Designing a minibinder against the chemotaxis protein CheW

The binder covered a surface of CheW from Caldilineaceae built mainly from strands, with adjoining loop and helical residues. Valines, leucines and isoleucines lay there beside charged side chains and accessible backbone groups.

Target sequence: MQAILFCLDEDEYGFDILSVLEVVRMVALTPLPDRPEWLSGVVNLRGHVIPVIDLRRRLHLPPHMPDLNTPIIIAQSADRPFGVVVDRLDTVIELGGDVVEQLAMPGREQGALVAGLAHLGHRVVKLLNVDALAAAIPVIG

Starting binder, 67 residues: NFTKKELIEIYKELKKNGYLSPDFYDDIDEEGEDEETLREILQFGFINYLIRKYKKKYKKKKKKKNQ

This is the structural model for those sequences.
């Protein structure tokens, strides 16, 4: 499999590249009232209104103030795009099946958000389940 | 390592080839940006290039399997 790698603080994460449309830099988001704190708002991407989540808040990590170069990863689940704010991009790599450890609790609550671990020498990368991240996002408009 | 002039040329090529979406980069003044900002922008373009490259490889493999 191929994965996009990114960081929250010093911890490394990844998405399956098949669930990623593109990466863009931060822009002003239109906030949504009365929504979960991890739903930062919406953005217009080529005429489509796309929800944007704050991955730190979604994972119950301390908040981080974004700047103009803060990345947004545009992912999709069931043909529905959504943005994911992260601290930094790393790269795109190929992961062999021998370096990926699948977690035993797929499809359950917090265990469902981390689908596996990739062991890259001394580095451990948390592979996130894109469909699980998307599942709680309300349908916009 | 690239000079600022080379970074600007790479930026223009990435933009021309659709690896930097206009909605997010239309107001960049290449000549006025510092090199660190240009390098960060080029990372986005290069990642988008890699996303497309690996997705093309996957489509090719899937076609062969379905034969």
């Amino acid at each position: 499999m191929q994965a996009i790698l990114f960081c929250l603080d010093e911890d490394e994460y990844g998405f399956d590249i098949l669930s990623v449309l593109e990466v863009v830099r931060m822009v002003a988001l239109t906030p949504l009232p009365d929504r979960p704190e991890w739903l930062s708002g919406v953005v217009n991407l080529r005429g489509h209104v796309i929800p944007v989540i704050d991955l730190r808040r979604r994972l119950h990590l301390p908040p981080h103030m974004p700047d103009l170069n803060t990345p947004i990863i545009i992912a999709q689940s069931a043909d529905r795009p959504f943005g994911v704010v992260v601290d930094r991009l790393d790269t795109v790599i190929e992961l062999g099946g021998d370096v990926v450890e699948q977690l035993a609790m797929p499809g359950r609550e917090q265990g469902a958000l981390v689908a596996g671990l990739a062991h890259l020498g001394h580095r451990v990368v948390k592979l996130l389940n894109v469909d699980a991240l998307a599942a709680a996002i309300p349908v916009i408009g | 390592n690239f000079t600022k002039k080379e970074l600007i040329e790479i930026y223009k090529e990435l933009k021309k080839n659709g690896y930097l979406s206009p909605d997010f980069y239309d107001d960049i003044d290449e000549e006025g940006e510092d090199e660190e900002t240009l390098r960060e922008i080029l990372q986005f373009g290069f990642i988008n290039y890699l996303i497309r490259k690996y997705k093309k490889k996957y489509k090719k493999k899937k076609k062969k399997k379905n034969q």

All structures and binding effects described here were predicted, and none was measured.

In the starting model, a binder loop lay against target Val24, Arg25, Val27, Leu45 and Arg46, while the binder's second helix stretched from target Asn69 across Val23 to Leu18. Each candidate added mutations to the working design, meaning the best binder so far.

1. The first candidate combined p.Phe24Trp and p.Tyr54Met. Binder Phe24, in the loop, had touched target Val24, Val27 and Leu45 and made a backbone hydrogen bond to Arg25; binder Tyr54, in the second helix, had touched target Gln2 and Val92. The pair scored far below the working design. Both replacements kept those partners, and tryptophan also reached target Val43, but binder Asp27 and Ile28 lost target Arg25. The larger ring may have disturbed the loop.

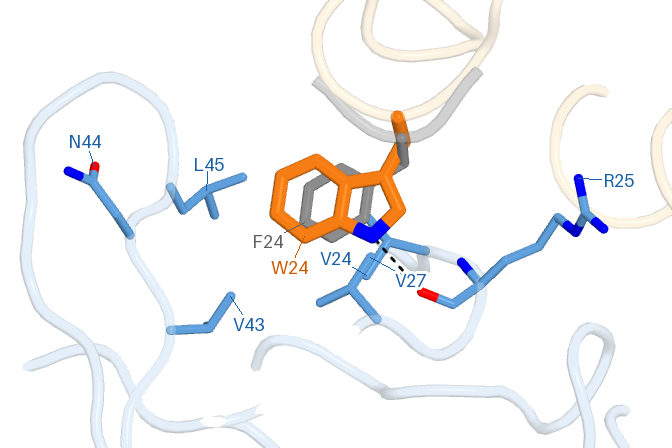
The mutation p.Phe24Trp is shown with the old side chain gray, the new one orange and target residues, including Val24, Val27 and Leu45, blue. Dashes in these pictures mark polar contacts in a single prediction; the text counts only contacts that most of the models share.

2. Next came p.Ile51Tyr and p.Tyr54Ser. The helical isoleucine had rested against target Ile17, Val20 and Glu22, and the tyrosine against target Gln2 and Val92. The predicted loss was large. The binder could not be placed reliably, so crowding at position 51 and lost packing at 54 remained conjectures.

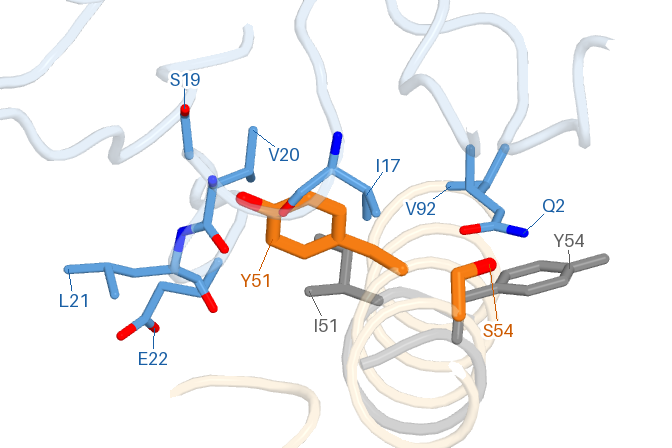
The variant with p.Ile51Tyr and p.Tyr54Ser is overlaid on the earlier pose near target Gln2, Ile17, Glu22 and Val92.

3. The mutations p.Tyr25Lys and p.Phe44Ile replaced two rings touching target Arg25; the phenylalanine had also covered target Val23, Val24, Pro71 and Leu89. The modelled interface deteriorated. Lysine found no lasting partner, and isoleucine reached only target Val23 and Arg25. Reduced packing and a positive charge near arginine were both plausible causes.

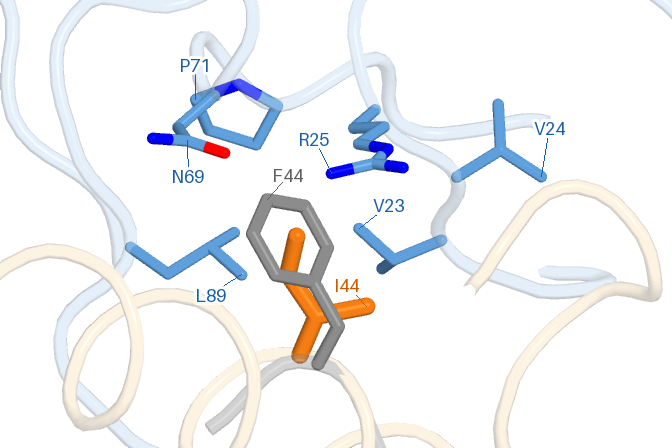
The site of p.Phe44Ile is shown with target Val23, Arg25, Pro71 and Leu89.

4. This candidate carried p.Asp23Gln and p.Ile51Glu. The loop aspartate had hydrogen-bonded to the backbone of target Arg46, while the isoleucine had met target Ile17, Val20 and Glu22. Binding was predicted to weaken greatly. No dependable pose emerged, though a carboxylate would probably suit the nonpolar and acidic surroundings of position 51 poorly.

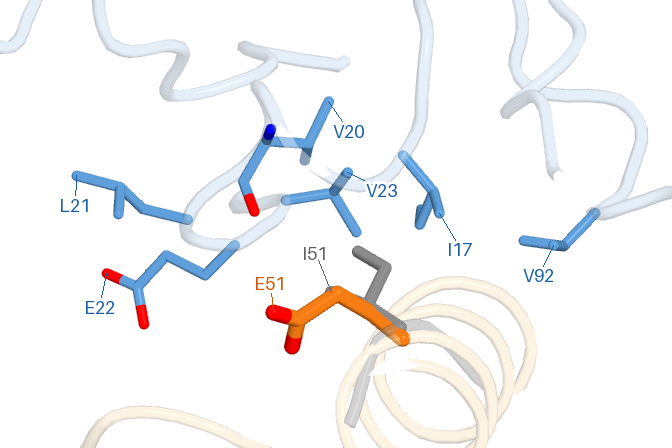
Target Ile17, Val20 and Glu22 are drawn around p.Ile51Glu.

5. In the second helix, p.Phe44Ile accompanied p.Ile47Lys. The ring had spanned target Val23 to Arg25, Pro71 and Leu89; binder Ile47 had contacted target Ile4, Val23, Thr91 and Val92. The candidate scored below the working design. Binder Ile44 missed target Pro71 and Leu89, and the lysine touched only target Leu89 and Thr91, suggesting poorer coverage of the hydrophobic strands.

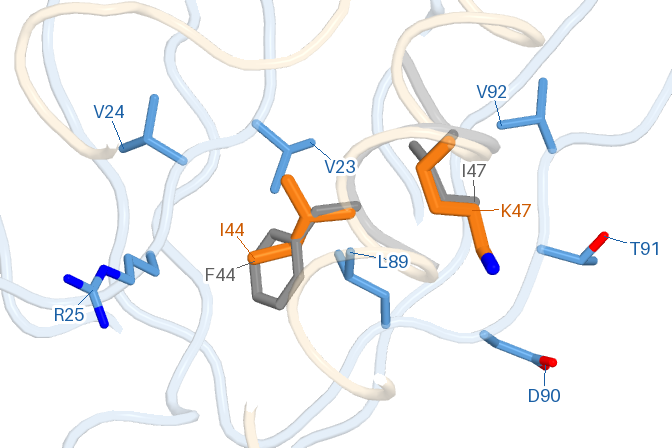
Both p.Phe44Ile and p.Ile47Lys appear beside target Val23, Arg25, Leu89 and Thr91.

6. The pair p.Asp23Phe and p.Asn48Asp changed residues hydrogen-bonded to the target backbone, at Arg46 and Val23 respectively; the asparagine had also touched target Glu22. A large predicted loss followed, leaving no trustworthy placement. Possibly it mattered that phenylalanine's side chain lacked hydrogen-bonding groups and that aspartate brought a like charge toward target Glu22.

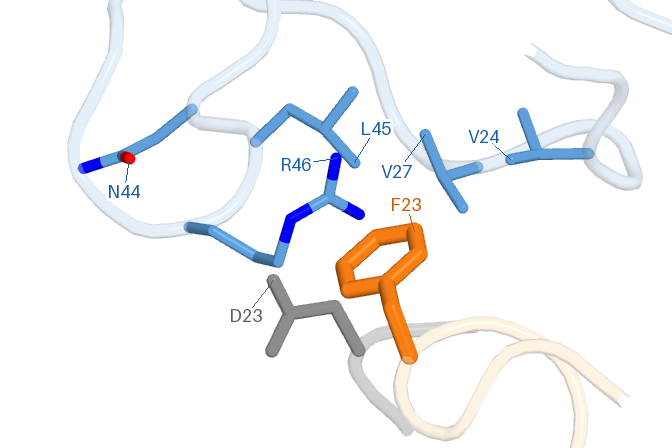
The mutation p.Asp23Phe is shown near target Leu45 and Arg46.

7. Here p.Glu40Lys joined p.Ile51Glu. Binder Glu40 had hydrogen-bonded to target Asn69, and the isoleucine had adjoined target Ile17, Val20 and Glu22. The modelled interface deteriorated sharply. Lysine still touched target Asn69 without the hydrogen bond, and the new glutamate retained only target Ile17, again suggesting a poor site for an acid.

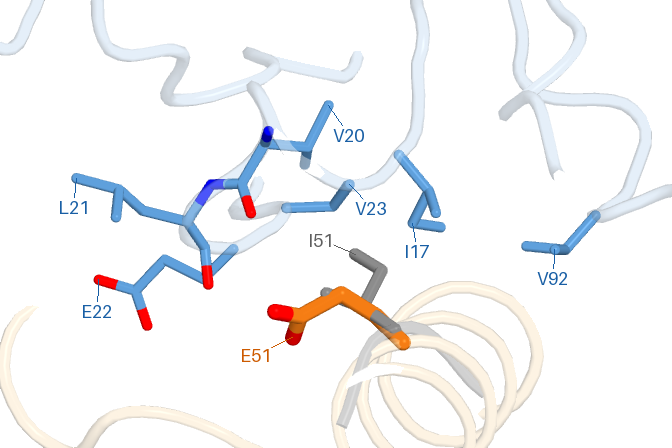
This view shows p.Ile51Glu with target Ile17, Val20 and Glu22.

8. With p.Ser21Asp and p.Ile51Met, the changes fell on a loop serine grazing target Glu22, Leu45 and Arg46, and on that same isoleucine. They were predicted to weaken binding. Methionine preserved contact with target Ile17, Val20 and Glu22, while aspartate formed a salt bridge with target Arg46 but approached Glu22. That repulsion, and the loss of target Arg25 by binder Asp27 and Ile28, may have outweighed the bridge.

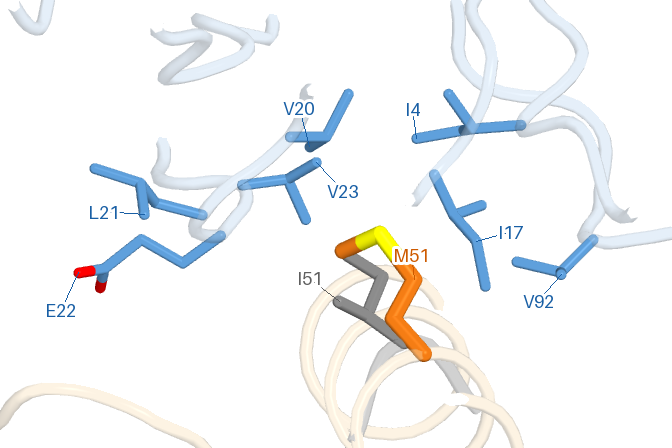
The mutation p.Ile51Met appears among target Ile17, Val20 and Glu22.

9. The mutations p.Phe24Trp and p.Ile51Lys altered the loop's contact with target Val24, Val27 and Leu45 and the helix's contact with target Ile17, Val20 and Glu22. The result scored far below the working design. Its pose was too uncertain to distinguish the effects of added bulk and added charge.

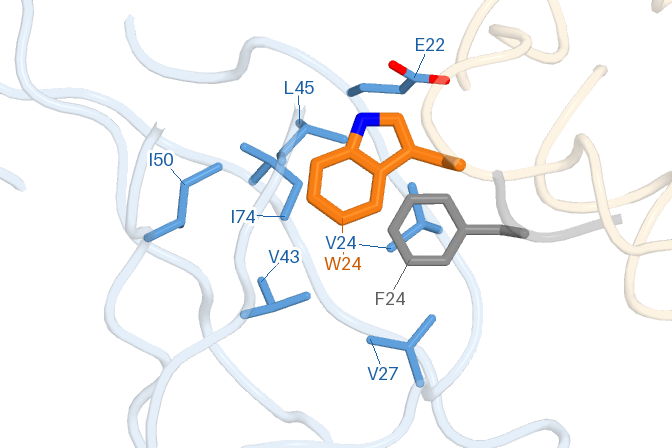
Target Val24, Val27, Val43 and Leu45 are drawn with p.Phe24Trp.

10. Another candidate paired p.Tyr25Glu with p.Glu40Ile, at residues that had contacted target Arg25 and Asn69 respectively. Predicted binding was essentially unchanged, and the working design stayed. The new glutamate formed a salt bridge with target Arg25 as binder Asp27 lost its own, and isoleucine touched target Asn69 without hydrogen bonding. Gains and losses apparently balanced.

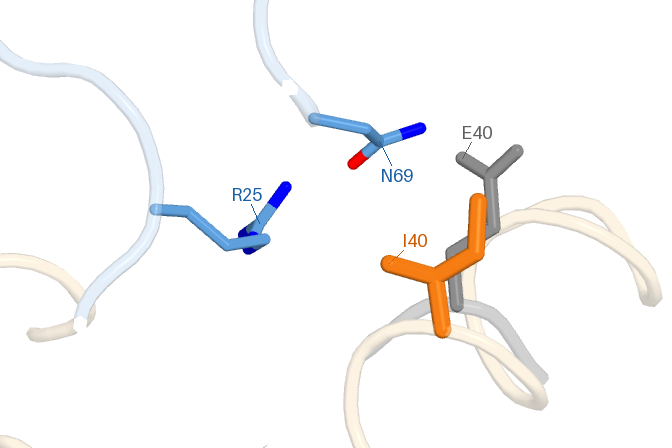
The mutation p.Glu40Ile is shown beside target Arg25 and Asn69.

11. The substitution p.Phe24Tyr added a hydroxyl to the ring facing target Val24, Val27 and Leu45, while p.Ile51Val shortened the side chain facing target Ile17, Val20 and Glu22. The predicted loss was large, with no reliable pose. Such modest changes suggested that at least one site required a close fit.

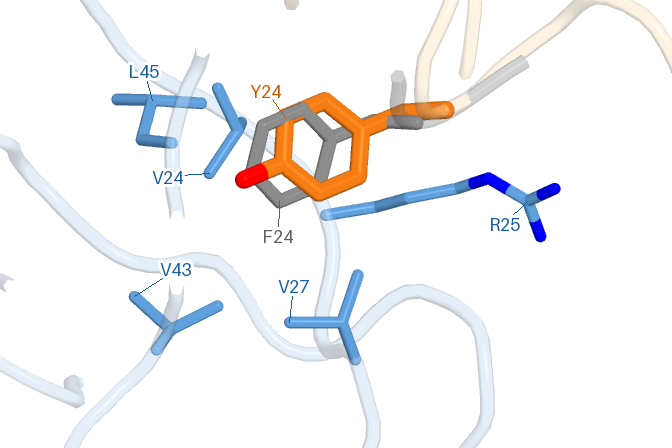
Target Val24, Val27 and Leu45 appear around p.Phe24Tyr.

12. Next, p.Ile51Thr and p.Tyr58His changed the isoleucine beside target Ile17, Val20 and Glu22 and a helical tyrosine resting on target Leu18. Binding was predicted to weaken markedly. The binder's placement was unresolved; smaller, more polar side chains may have covered this nonpolar patch poorly.

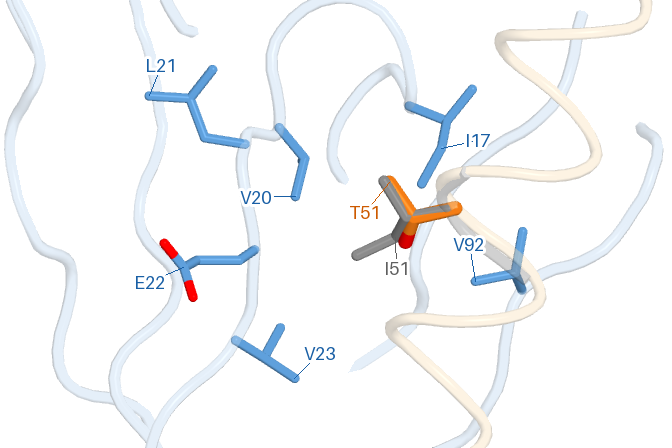
The site of p.Ile51Thr is shown with target Ile17, Val20 and Glu22.

13. The pair p.Leu14Tyr and p.Tyr25Phe replaced a first-helix leucine without lasting target contact and the loop tyrosine on target Arg25. It scored above the working design, and both mutations were carried forward. Binder Tyr14 found no steady partner, while phenylalanine touched target Val24 as well as Arg25. This nonpolar packing may have helped, although binder Asp27 and Ile28 lost target Arg25 and neither mutation was tried alone.

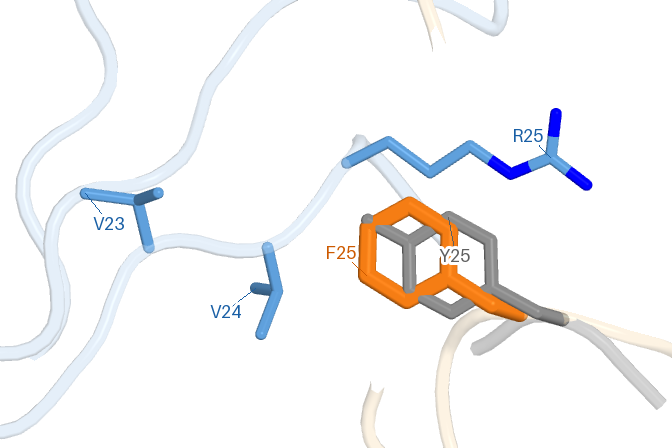
The mutation p.Tyr25Phe appears with target Val23, Val24 and Arg25.

14. On that background came p.Asn17Arg, at a first-helix position without a steady partner, and p.Phe25Pro, at the ring touching target Val24 and Arg25. The modelled interface deteriorated severely. Neither replacement held a contact, and binder Phe24 lost target Val24, Val27 and Leu45. Proline's constrained backbone probably reshaped the loop.

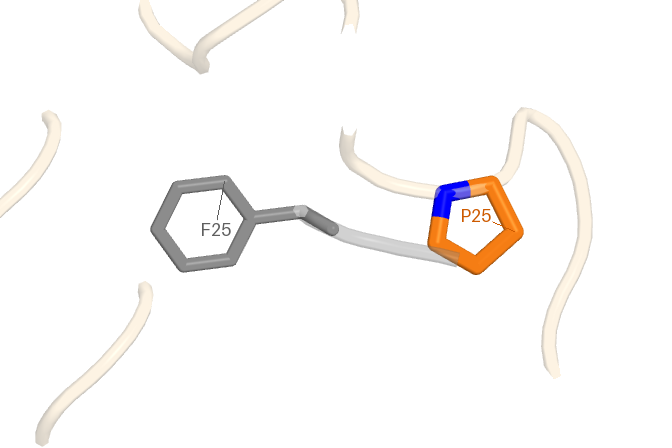
The mutation p.Phe25Pro is shown with the old binder overlaid on the new pose and no target residue near enough to draw.

15. Together, p.Phe24Val and p.Phe25Glu replaced adjacent rings that had covered target Val24, Arg25, Val27, Val43 and Leu45. The candidate scored far below the working design. Neither new residue engaged the target consistently. Because glutamate had been tolerated in candidate 10, losing the ring at binder position 24 seemed the likelier cause.

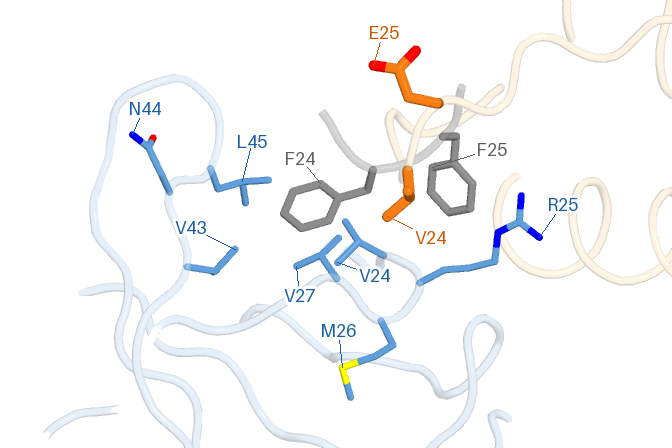
Both p.Phe24Val and p.Phe25Glu are drawn with target Val24, Arg25, Val27 and Leu45.

16. This candidate combined p.Phe24Tyr with p.Gln43Leu. The ring had contacted target Val24, Val27, Val43 and Leu45; the helical glutamine had hydrogen-bonded to the target backbone at Leu89 and Asp90. A large predicted loss resulted. Tyrosine merely brushed target Glu22 and Arg46, binder Phe25 lost its contacts, and leucine met target Leu89 without hydrogen bonds. The nonpolar patch may have excluded the hydroxyl, with the missing bonds adding to the cost.

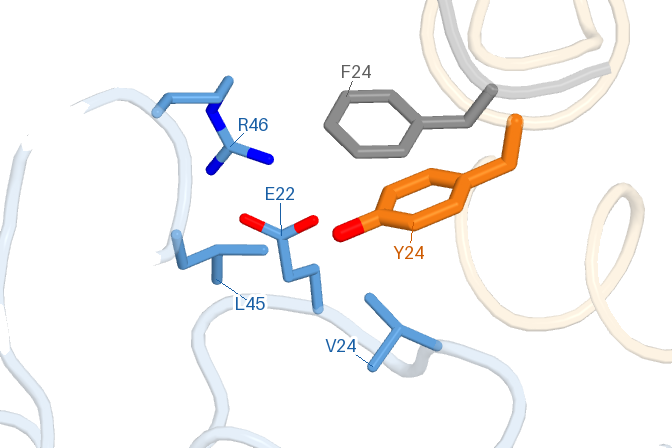
The mutation p.Phe24Tyr appears near target Glu22 and Arg46, with the old binder overlaid on the new pose.

17. The mutations p.Asp23Glu and p.Ile41Leu changed the aspartate bonded to the backbone of target Arg46 and a helical isoleucine grazing target Arg25. They were predicted to strengthen binding and entered the working design. Glutamate kept the hydrogen bond and also lay against target Arg46, while leucine only skimmed target Arg25 and Asn69. Binder Ser21 gained hydrogen bonds to target Glu22 and Arg46, and binder Asp27 recovered its salt bridge. The longer acid may have seated the loop better, though its effect was not isolated.

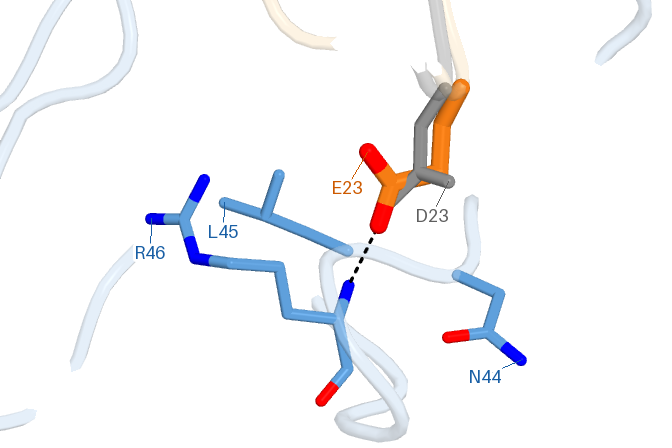
Target Asn44, Leu45 and Arg46 are shown beside p.Asp23Glu.

18. The pair p.Leu41Ile and p.Lys63Gly changed the leucine skimming target Arg25 and Asn69 and a second-helix lysine with no regular partner. It scored below the working design. The replacements' own contacts were unchanged, but binder Glu23 lost its packing against target Arg46, and binder Asp27 and Ile28 lost target Arg25. Either isoleucine's branching or glycine's flexibility could have acted indirectly.

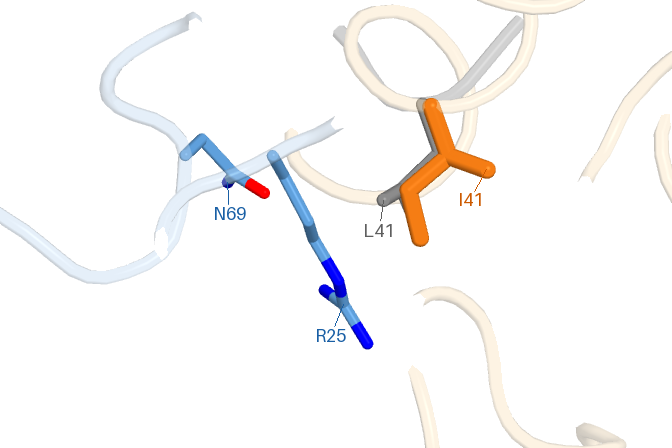
The mutation p.Leu41Ile is shown with target Arg25 and Asn69.

The best design was candidate 17, which carried p.Leu14Tyr, p.Asp23Glu, p.Tyr25Phe and p.Ile41Leu and scored far above the start, with a confidently predicted interface.

Final binder: NFTKKELIEIYKEYKKNGYLSPEFFDDIDEEGEDEETLRELLQFGFINYLIRKYKKKYKKKKKKKNQ

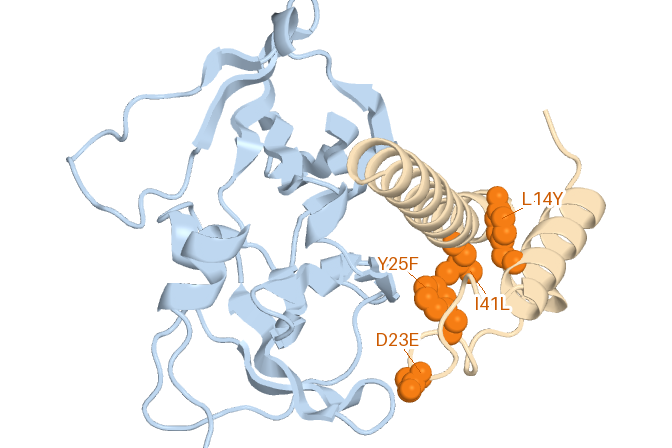
The whole final complex shows the target in pale blue, the binder in pale orange and the side chains that differ from the start as orange spheres.

Although paired mutations left individual contributions uncertain, the predictions favored a closely fitted nonpolar interface. In the binder's loop, that meant Phe24 against target Val24, Val27, Val43 and Leu45, and Phe25 against target Val24 and Arg25. In its second helix, it meant aromatic Phe44 and aliphatic Ile47 over target Val23 and Leu89, with Ile51 beside target Ile17. The favored polar residues were binder Glu23, Gln43 and Asn48, which hydrogen-bonded to the target backbone. The predictions argued against resizing or adding polarity at binder positions 24 and 51, shrinking 44, putting lysine at 47 or proline at 25, and bringing acidic side chains close to target Glu22.